# Editing a minibinder against ribonuclease VapC

The target is the bacterial ribonuclease VapC, or possibly one domain of it.

Target sequence: MILVDTSVWVDHLRSGDSKLAAMLAEGLVLIHPLVIEELACGNILRRVELLDLLRALPKAPAASHEEALEFIAAERLYGSGLGAVDVHLMASARLGHAKIWSRDKALHRAAKRLNLHLPPQQLPH

The starting binder is a helical protein of 90 residues: SEAAFDLLRVLLRVAARNLGKNRQKFIGLMLDFIRRFGDDDDDDDDEREREVAFLRDLHDALRDELARVGAEEGIDEVTRAYRRFLRRRQ

Predicted complex (target, then binder):
């Protein structure tokens, strides 16, 4: 399963790249509640309709506030250019045994360090 | 944008395949889409064309899935709403 970051959703809404569409069609995509929230803050076409469709995707398990704080400390994620959403995505990916797909450099680097990144060979053909 | 509508089409077909868990929500979503598009008479011709194409895909996907699981009562409600939208497309 693949946990798709906000940056990838925004890129595909703008560009129409076929990779995300292929993963969705194969049932490989998990949605995160915080990704939905970040998209909801954006200026997106047919906002209400998109958000309702995203809520129909399988959801990644959520980490609690305390679990996120423990994760930051244990994995030394502080001072790395990561936001709270990035931390929650990585925690949820670990809890859900998923890999993260992101175009954000800081998130990708941190995910790669923790072996939570999506390797190129796991992308659909 | 065309790219946004293309992604919405894929998400809609994924949601339709999941009808067993989300059928009432999916039917409600379709009815809300039709109502909202029907109420927006200020759309230009290009936006309206994309909306009609999107609603056609939604209607077709829902009909196919409801027929597959034998839930024909939901088809009638959605089809009536879709036909009302088409009549207002003038």
């Amino acid at each position: 399963m693949i946990l798709v970051d906000t940056s990838v959703w925004v890129d595909h809404l703008r560009s129409g790249d076929s990779k995300l569409a292929a993963m969705l069609a194969e049932g490989l995509v998990l949605i995160h509640p915080l990704v939905i929230e970040e998209l909801a803050c954006g200026n997106i076409l047919r906002r209400v309709e998109l958000l309702d469709l995203l809520r129909a995707l399988p959801k990644a398990p959520a980490a609690s506030h305390e679990e996120a704080l423990e994760f930051i400390a244990a994995e030394r994620l502080y001072g790395s250019g990561l936001g709270a959403v990035d931390v929650h995505l990585m925690a949820s990916a670990r809890l859900g045994h998923a890999k993260i797909w992101s175009r954000d450099k800081a998130l990708h680097r941190a995910a790669k360090r923790l072996n939570l990144h999506l390797p190129p060979q796991q992308l659909p053909h | 944008s065309e790219a946004a509508f293309d992604l919405l089409r894929v998400l809609l077909r994924v949601a339709a395949r999941n009808l067993g868990k989300n059928r009432q929500k999916f039917i409600g979503l379709m009815l809300d889409f039709i109502r909202r598009f029907g109420d927006d008479d200020d759309d230009d011709d290009d936006e309206r064309e994309r909306e009609v194409a999107f609603l056609r895909d939604l209607h077709d996907a829902l009909r196919d899935e409801l027929a597959r699981v034998g839930a024909e009562e939901g088809i009638d409600e959605v089809t009536r709403a879709y036909r009302r939208f088409l009549r207002r497309r003038q």

The target's site is mostly helical. It combines a hydrophobic surface, including Trp9, Leu13, Leu24, Leu45, Leu50 and Leu53, with the charged Arg46, Glu49 and Asp52.

All structures and binding changes here are computed predictions, not observations. Each step edits the best design so far and is compared with it. Residues belong to the binder unless marked as the target's.

## Step 1

What follows from Phe5→Tyr in helix 1 and Phe33→Ile in helix 2?

The pair is predicted to be beneficial and is carried forward. Tyr5 keeps target Leu45 and adds target Arg46, while Ile33 keeps target Glu49 and adds target Leu53. Broader packing at either position could explain the gain.

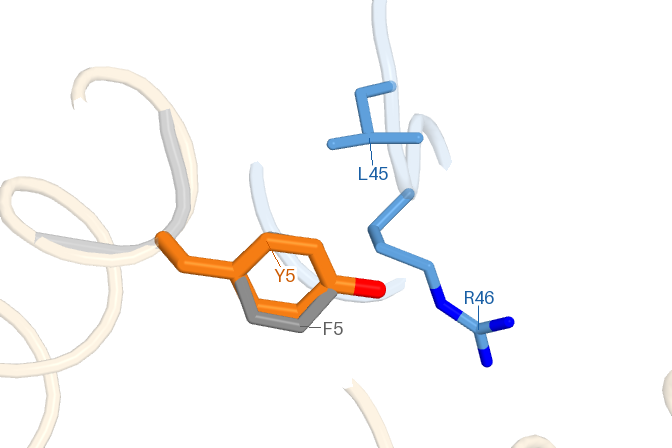
Phe5→Tyr beside target Leu45 and Arg46, with the old side chain gray, the new one orange and target residues blue. These views use one predicted model apiece and draw its polar contacts as dashes; only those that persist from model to model count as bonds in the text.

## Step 2

How do Ala4→Ile, Leu7→Phe and Arg17→Trp fare in helix 1?

They rank far lower and are dropped. Ile4 stays on target Leu45, and Phe7 spreads beyond target Trp9 and Leu13, but Trp17 loses arginine's hydrogen bond to the backbone of target Ala25. That loss, or crowding by Phe7, may outweigh the added packing.

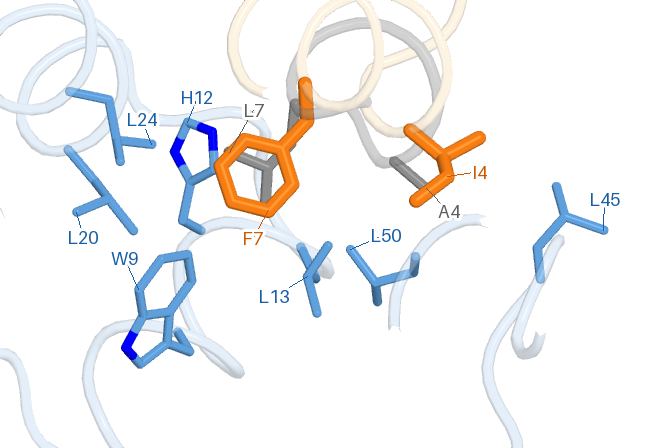
Leu7→Phe and Ala4→Ile with target Trp9, Leu13, Leu24, Leu45 and Leu50.

## Step 3

What happens with Ala3→Gly in helix 1 and Arg36→Met in helix 2?

The prediction is strongly deleterious, with no reliable placement of the binder. Arg36 formed salt bridges with target Glu49 and Asp52, which neutral methionine cannot do. Ala3 only grazed the target, although glycine might loosen its helix.

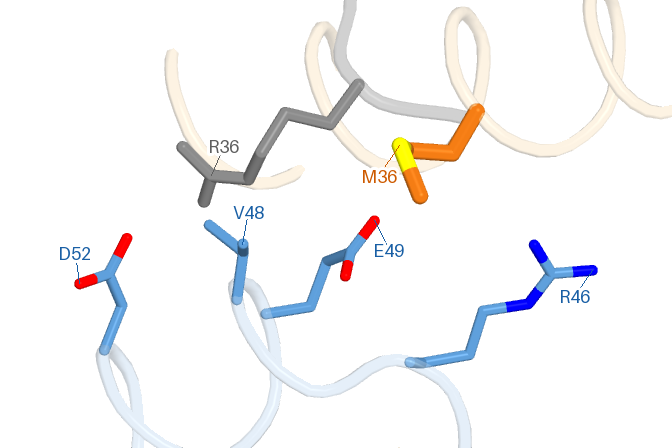
Arg36→Met with target Arg46, Val48, Glu49 and Asp52.

## Step 4

Where do Ile33→Met and Arg36→Ser leave the design?

It ranks far lower. Met33 retains the packing on target Glu49 and Leu53, whereas Ser36 trades arginine's salt bridges and packing for a hydrogen bond to target Glu49. The short, uncharged serine is the likelier cause.

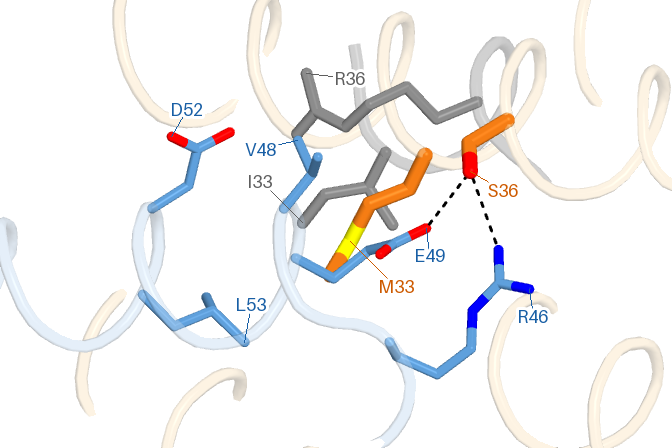
Arg36→Ser and Ile33→Met with target Val48, Glu49, Asp52 and Leu53.

## Step 5

What if Leu12→Ser in helix 1 accompanies the reversal Ile33→Phe?

This design ranks lower. Position 12 only brushes target Leu53 either way. Phe33 keeps target Glu49 but exchanges target Leu53 for target Arg46, and Leu11 loses target Trp9. Isoleucine may fit better, though its effect is not isolated.

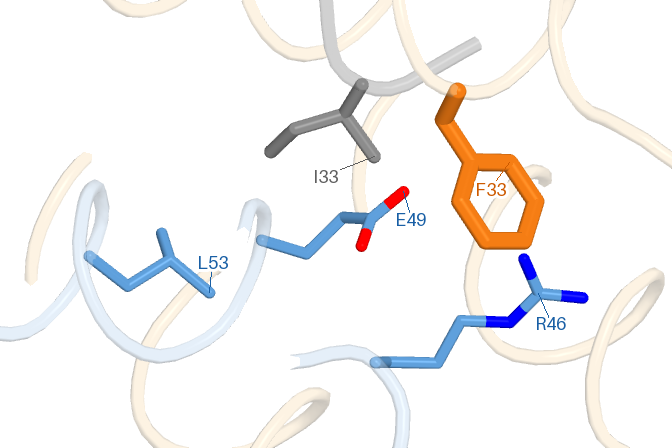
Ile33→Phe with target Arg46, Glu49 and Leu53.

## Step 6

How does the binder respond to Tyr5→Asp and Ile33→Tyr?

These edits are predicted to be strongly deleterious. Asp5 gains a salt bridge to target Arg46 but gives up tyrosine's packing, and Tyr33 comes away from target Glu49 and Leu53. The new charge pair apparently cannot make up for the lost packing.

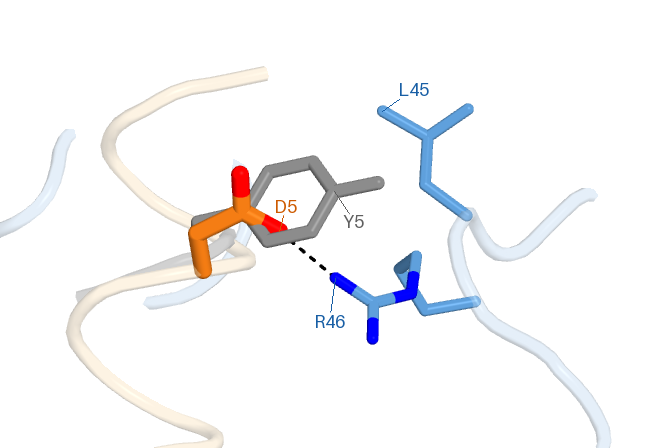
Tyr5→Asp with target Leu45 and Arg46.

## Step 7

What comes of Ser1→Asn at the N-terminus, Arg36→Phe, and His59→Leu in helix 3?

The trio ranks far lower, and its docking is uncertain. Ser1 hardly met the target and His59 had no stable contact, so suspicion falls on replacing the cation beside target Glu49 and Asp52 with an uncharged ring.

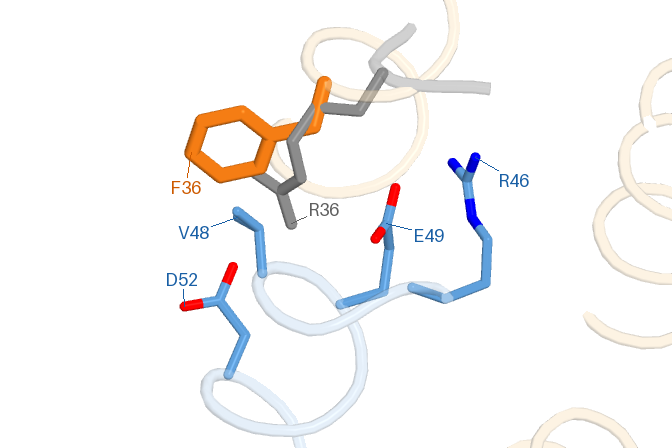
Arg36→Phe with target Arg46, Val48, Glu49 and Asp52.

## Step 8

What is the effect of Ser1→Tyr and Ala4→Leu?

It is predicted to be deleterious. Tyr1 settles on target Leu45, and Leu4 extends to target Leu13 and Arg46. However, Tyr5 loses its packing and Leu11 loses target Trp9, suggesting that the added bulk displaces useful contacts.

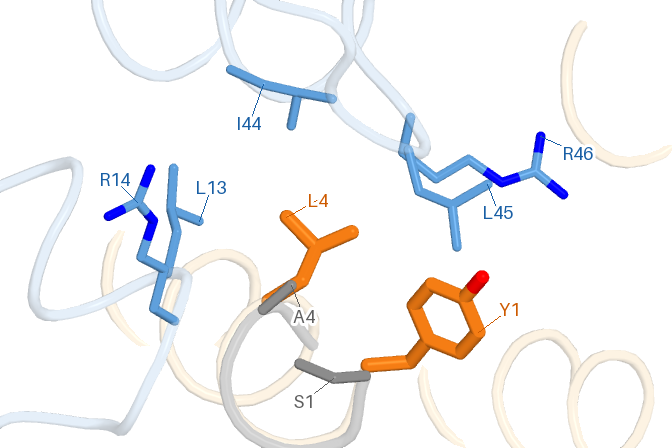
Ala4→Leu and Ser1→Tyr with target Leu13, Leu45 and Arg46.

## Step 9

How do Leu29→Arg and Phe37→His fare in helix 2?

They rank far lower. Arg29 replaces packing on target Asp52 with a salt bridge, but approaches the like-charged target Arg55. His37 loses phenylalanine's contacts with target Arg46 and Glu49. Repulsion and lost packing may both contribute.

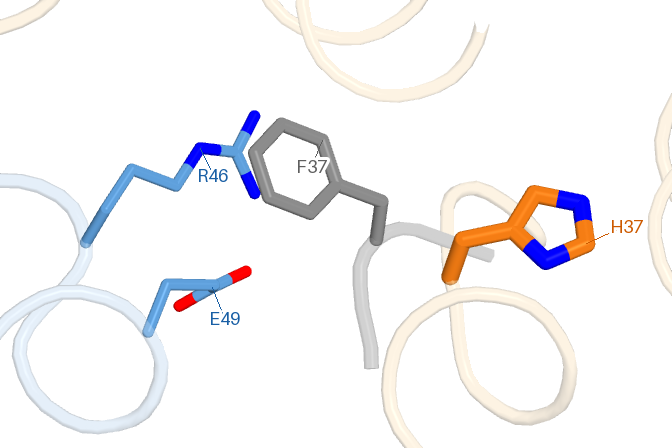
Phe37→His with target Arg46 and Glu49.

## Step 10

What follows from Leu11→Met in helix 1 and Asp40→Trp in a loop?

A strongly deleterious result is predicted. Met11 gains target Leu50 but loses target Leu24 and Leu57, perhaps fitting less snugly than branched leucine. Trp40 forfeits a salt bridge to target Arg46. Either could be responsible.

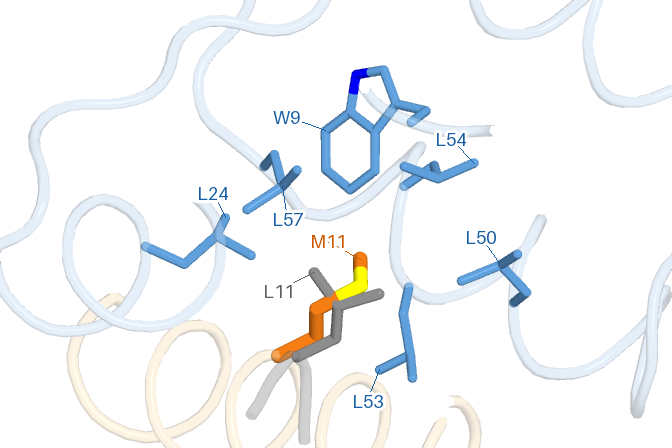
Leu11→Met with target Trp9, Leu24, Leu50, Leu53, Leu54 and Leu57.

## Step 11

What if Ala4→Leu is paired with Leu8→Ser, one helical turn away?

The design ranks far lower, with no dependable bound arrangement. Leu8 lay against target Arg46 and Leu50, space that small, polar serine would probably fill poorly. Leu4 may share the blame, given step 8.

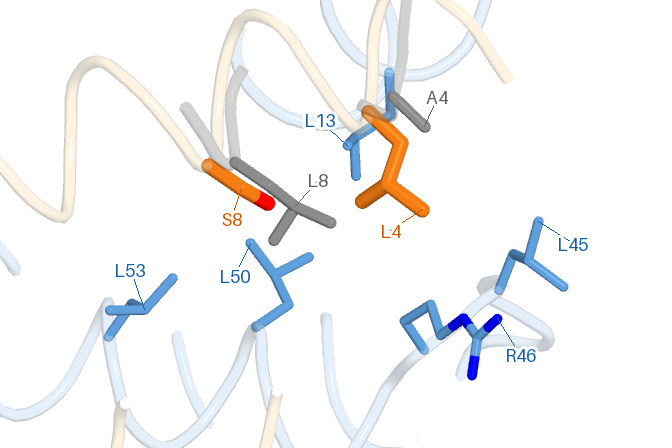
Ala4→Leu and Leu8→Ser with target Leu13, Leu45, Arg46, Leu50 and Leu53.

## Step 12

How does the binder take Leu11→Phe and Arg36→Lys?

The pair is predicted to be strongly deleterious, leaving the complex unresolved. A rigid ring may not fit among the target leucines around position 11. Lysine keeps the charge but lacks arginine's broad hydrogen-bonding head. Both explanations remain conjecture.

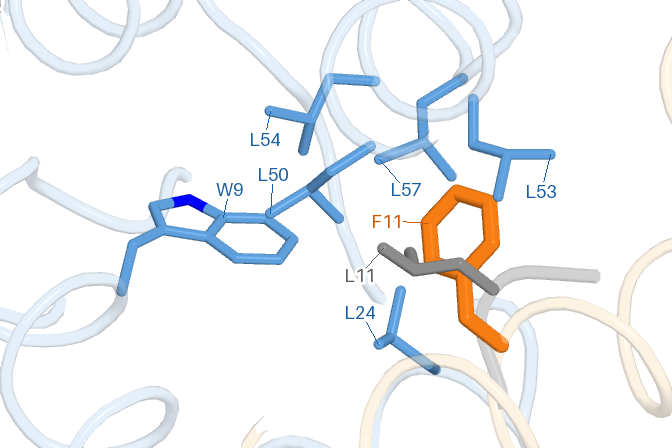
Leu11→Phe with target Trp9, Leu24, Leu53, Leu54 and Leu57.

## Step 13

What comes of Ala4→Ile together with Lys25→Arg in helix 2?

This design ranks higher and becomes the best design so far. Ile4 adds target Leu13 and Leu50 to its contact with target Leu45, and Ala3 and Leu8 gain packing too. Arg25 approaches the like-charged target Lys59, so hydrophobic filling seems the likelier benefit. If so, the other edits probably caused the drop in step 2.

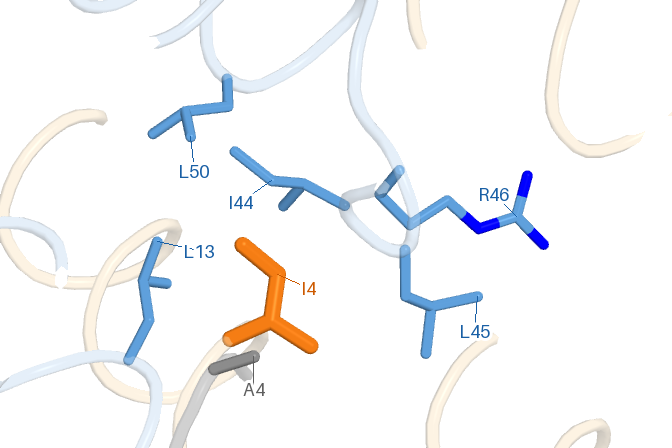
Ala4→Ile with target Leu13, Leu45 and Leu50.

## Step 14

Where do Ala3→Trp and Arg17→Val leave the design?

They are predicted to be about neutral and are not kept. Trp3 reaches beyond target Leu13 to target Ser15 and Gly16, while Val17 loses the hydrogen bond to target Ala25. The effects may cancel, or both may be small.

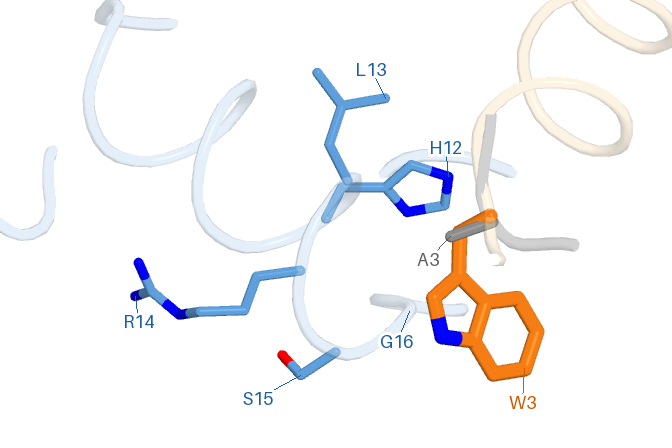
Ala3→Trp with target Leu13, Ser15 and Gly16.

## Step 15

What happens with Val14→Gly in helix 1 and Glu51→Asp in helix 3?

The result ranks lower. Gly14 gives up valine's packing on target Leu24 and Leu57 and may destabilize the helix. The shorter Asp51 keeps the salt bridge to target Arg46 but no longer lies against it. Either shortening could matter.

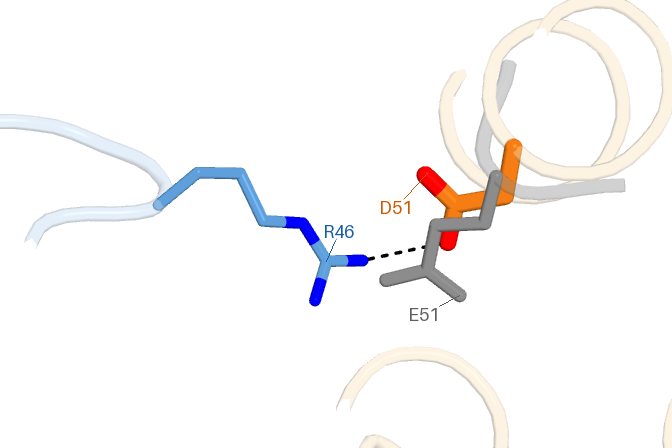
Glu51→Asp with target Arg46.

## Step 16

How do Ala3→Pro, Leu12→Ser and Ala16→Ile fare in helix 1?

They are predicted to be beneficial, and all are carried forward. Pro3 still rests on target Leu13, Ser12 only grazes target Leu53, and Ile16 makes no lasting contact. Some packing is lost elsewhere, so the contacts do not explain the gain.

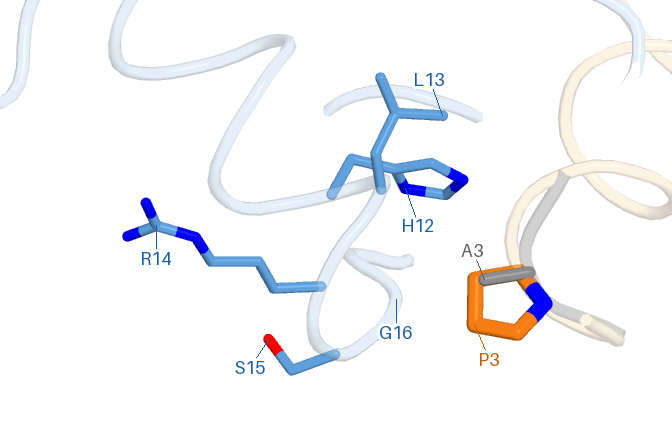
Ala3→Pro with target His12 through Gly16.

## Step 17

What is the effect of Val10→Ala in helix 1 and Asp60→Arg in helix 3?

The design ranks about the same, and neither edit is kept. Ala10 retains target Leu24 and swaps target Ala25 for target Ala21, while position 60 stays off the interface. A smaller nonpolar residue seems tolerable at position 10.

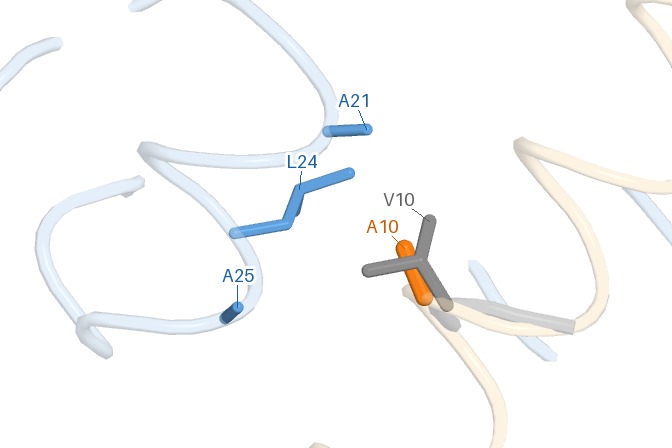
Val10→Ala with target Ala21, Leu24 and Ala25.

## Step 18

What follows from Tyr5→Phe, Leu29→Thr and, in helix 4, Arg83→Glu?

The combination ranks far lower. Tyr5 by now hydrogen-bonds to target Arg46, and Phe5, lacking the hydroxyl, loses that contact. Thr29 still meets target Asp52 but favors helices less than leucine, and position 83 stays off the interface. The missing hydroxyl is a plausible but unproven cause.

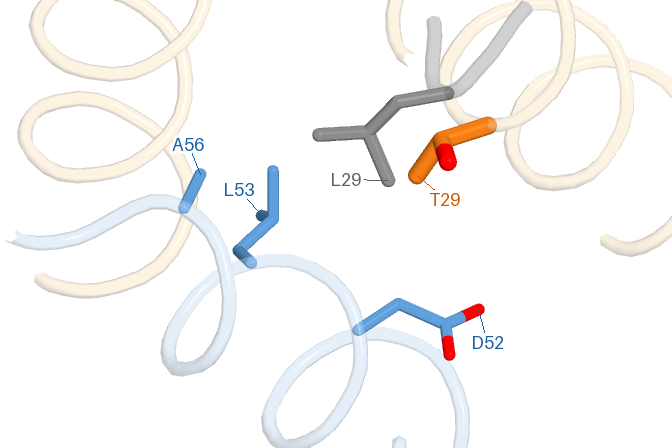
Leu29→Thr with target Asp52, Leu53 and Ala56.

## The overall best design

The design from step 16 ranks far higher than the start, with a confidently predicted interface. It carries Ala3→Pro, Ala4→Ile, Phe5→Tyr, Leu12→Ser, Ala16→Ile, Lys25→Arg and Phe33→Ile.

Final sequence: SEPIYDLLRVLSRVAIRNLGKNRQRFIGLMLDIIRRFGDDDDDDDDEREREVAFLRDLHDALRDELARVGAEEGIDEVTRAYRRFLRRRQ

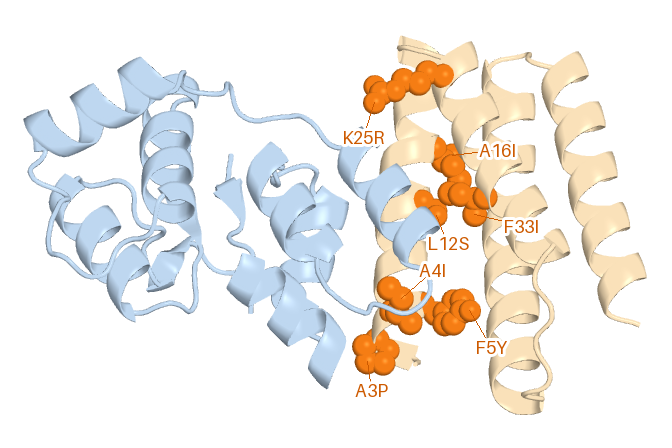
The final complex, with the target pale blue, the binder pale orange and side chains that differ from the start as orange spheres.

## What this target wants

Because edits always come in groups, preferences at single positions are inferences.

On helix 1, the predictions favor branched aliphatic side chains against the target's leucine-rich surface: Ile4, Leu7, Leu8 and Leu11. On helix 2, they favor Leu29 against target Asp52, Ile33 against target Leu53, and Arg36 paired with target Glu49. Around target Arg46, they favor hydrogen bonding from Tyr5, aromatic packing from Phe37, and salt bridges from Asp40 and Glu51. Positions 3 and 10 appear more permissive.

The predictions disfavor every design that replaces Arg36 or Leu11, even conservatively. They also argue against leucine at position 4, serine at 8, glycine at 14, aromatic rings at 33, and giving up established packing for a new salt bridge.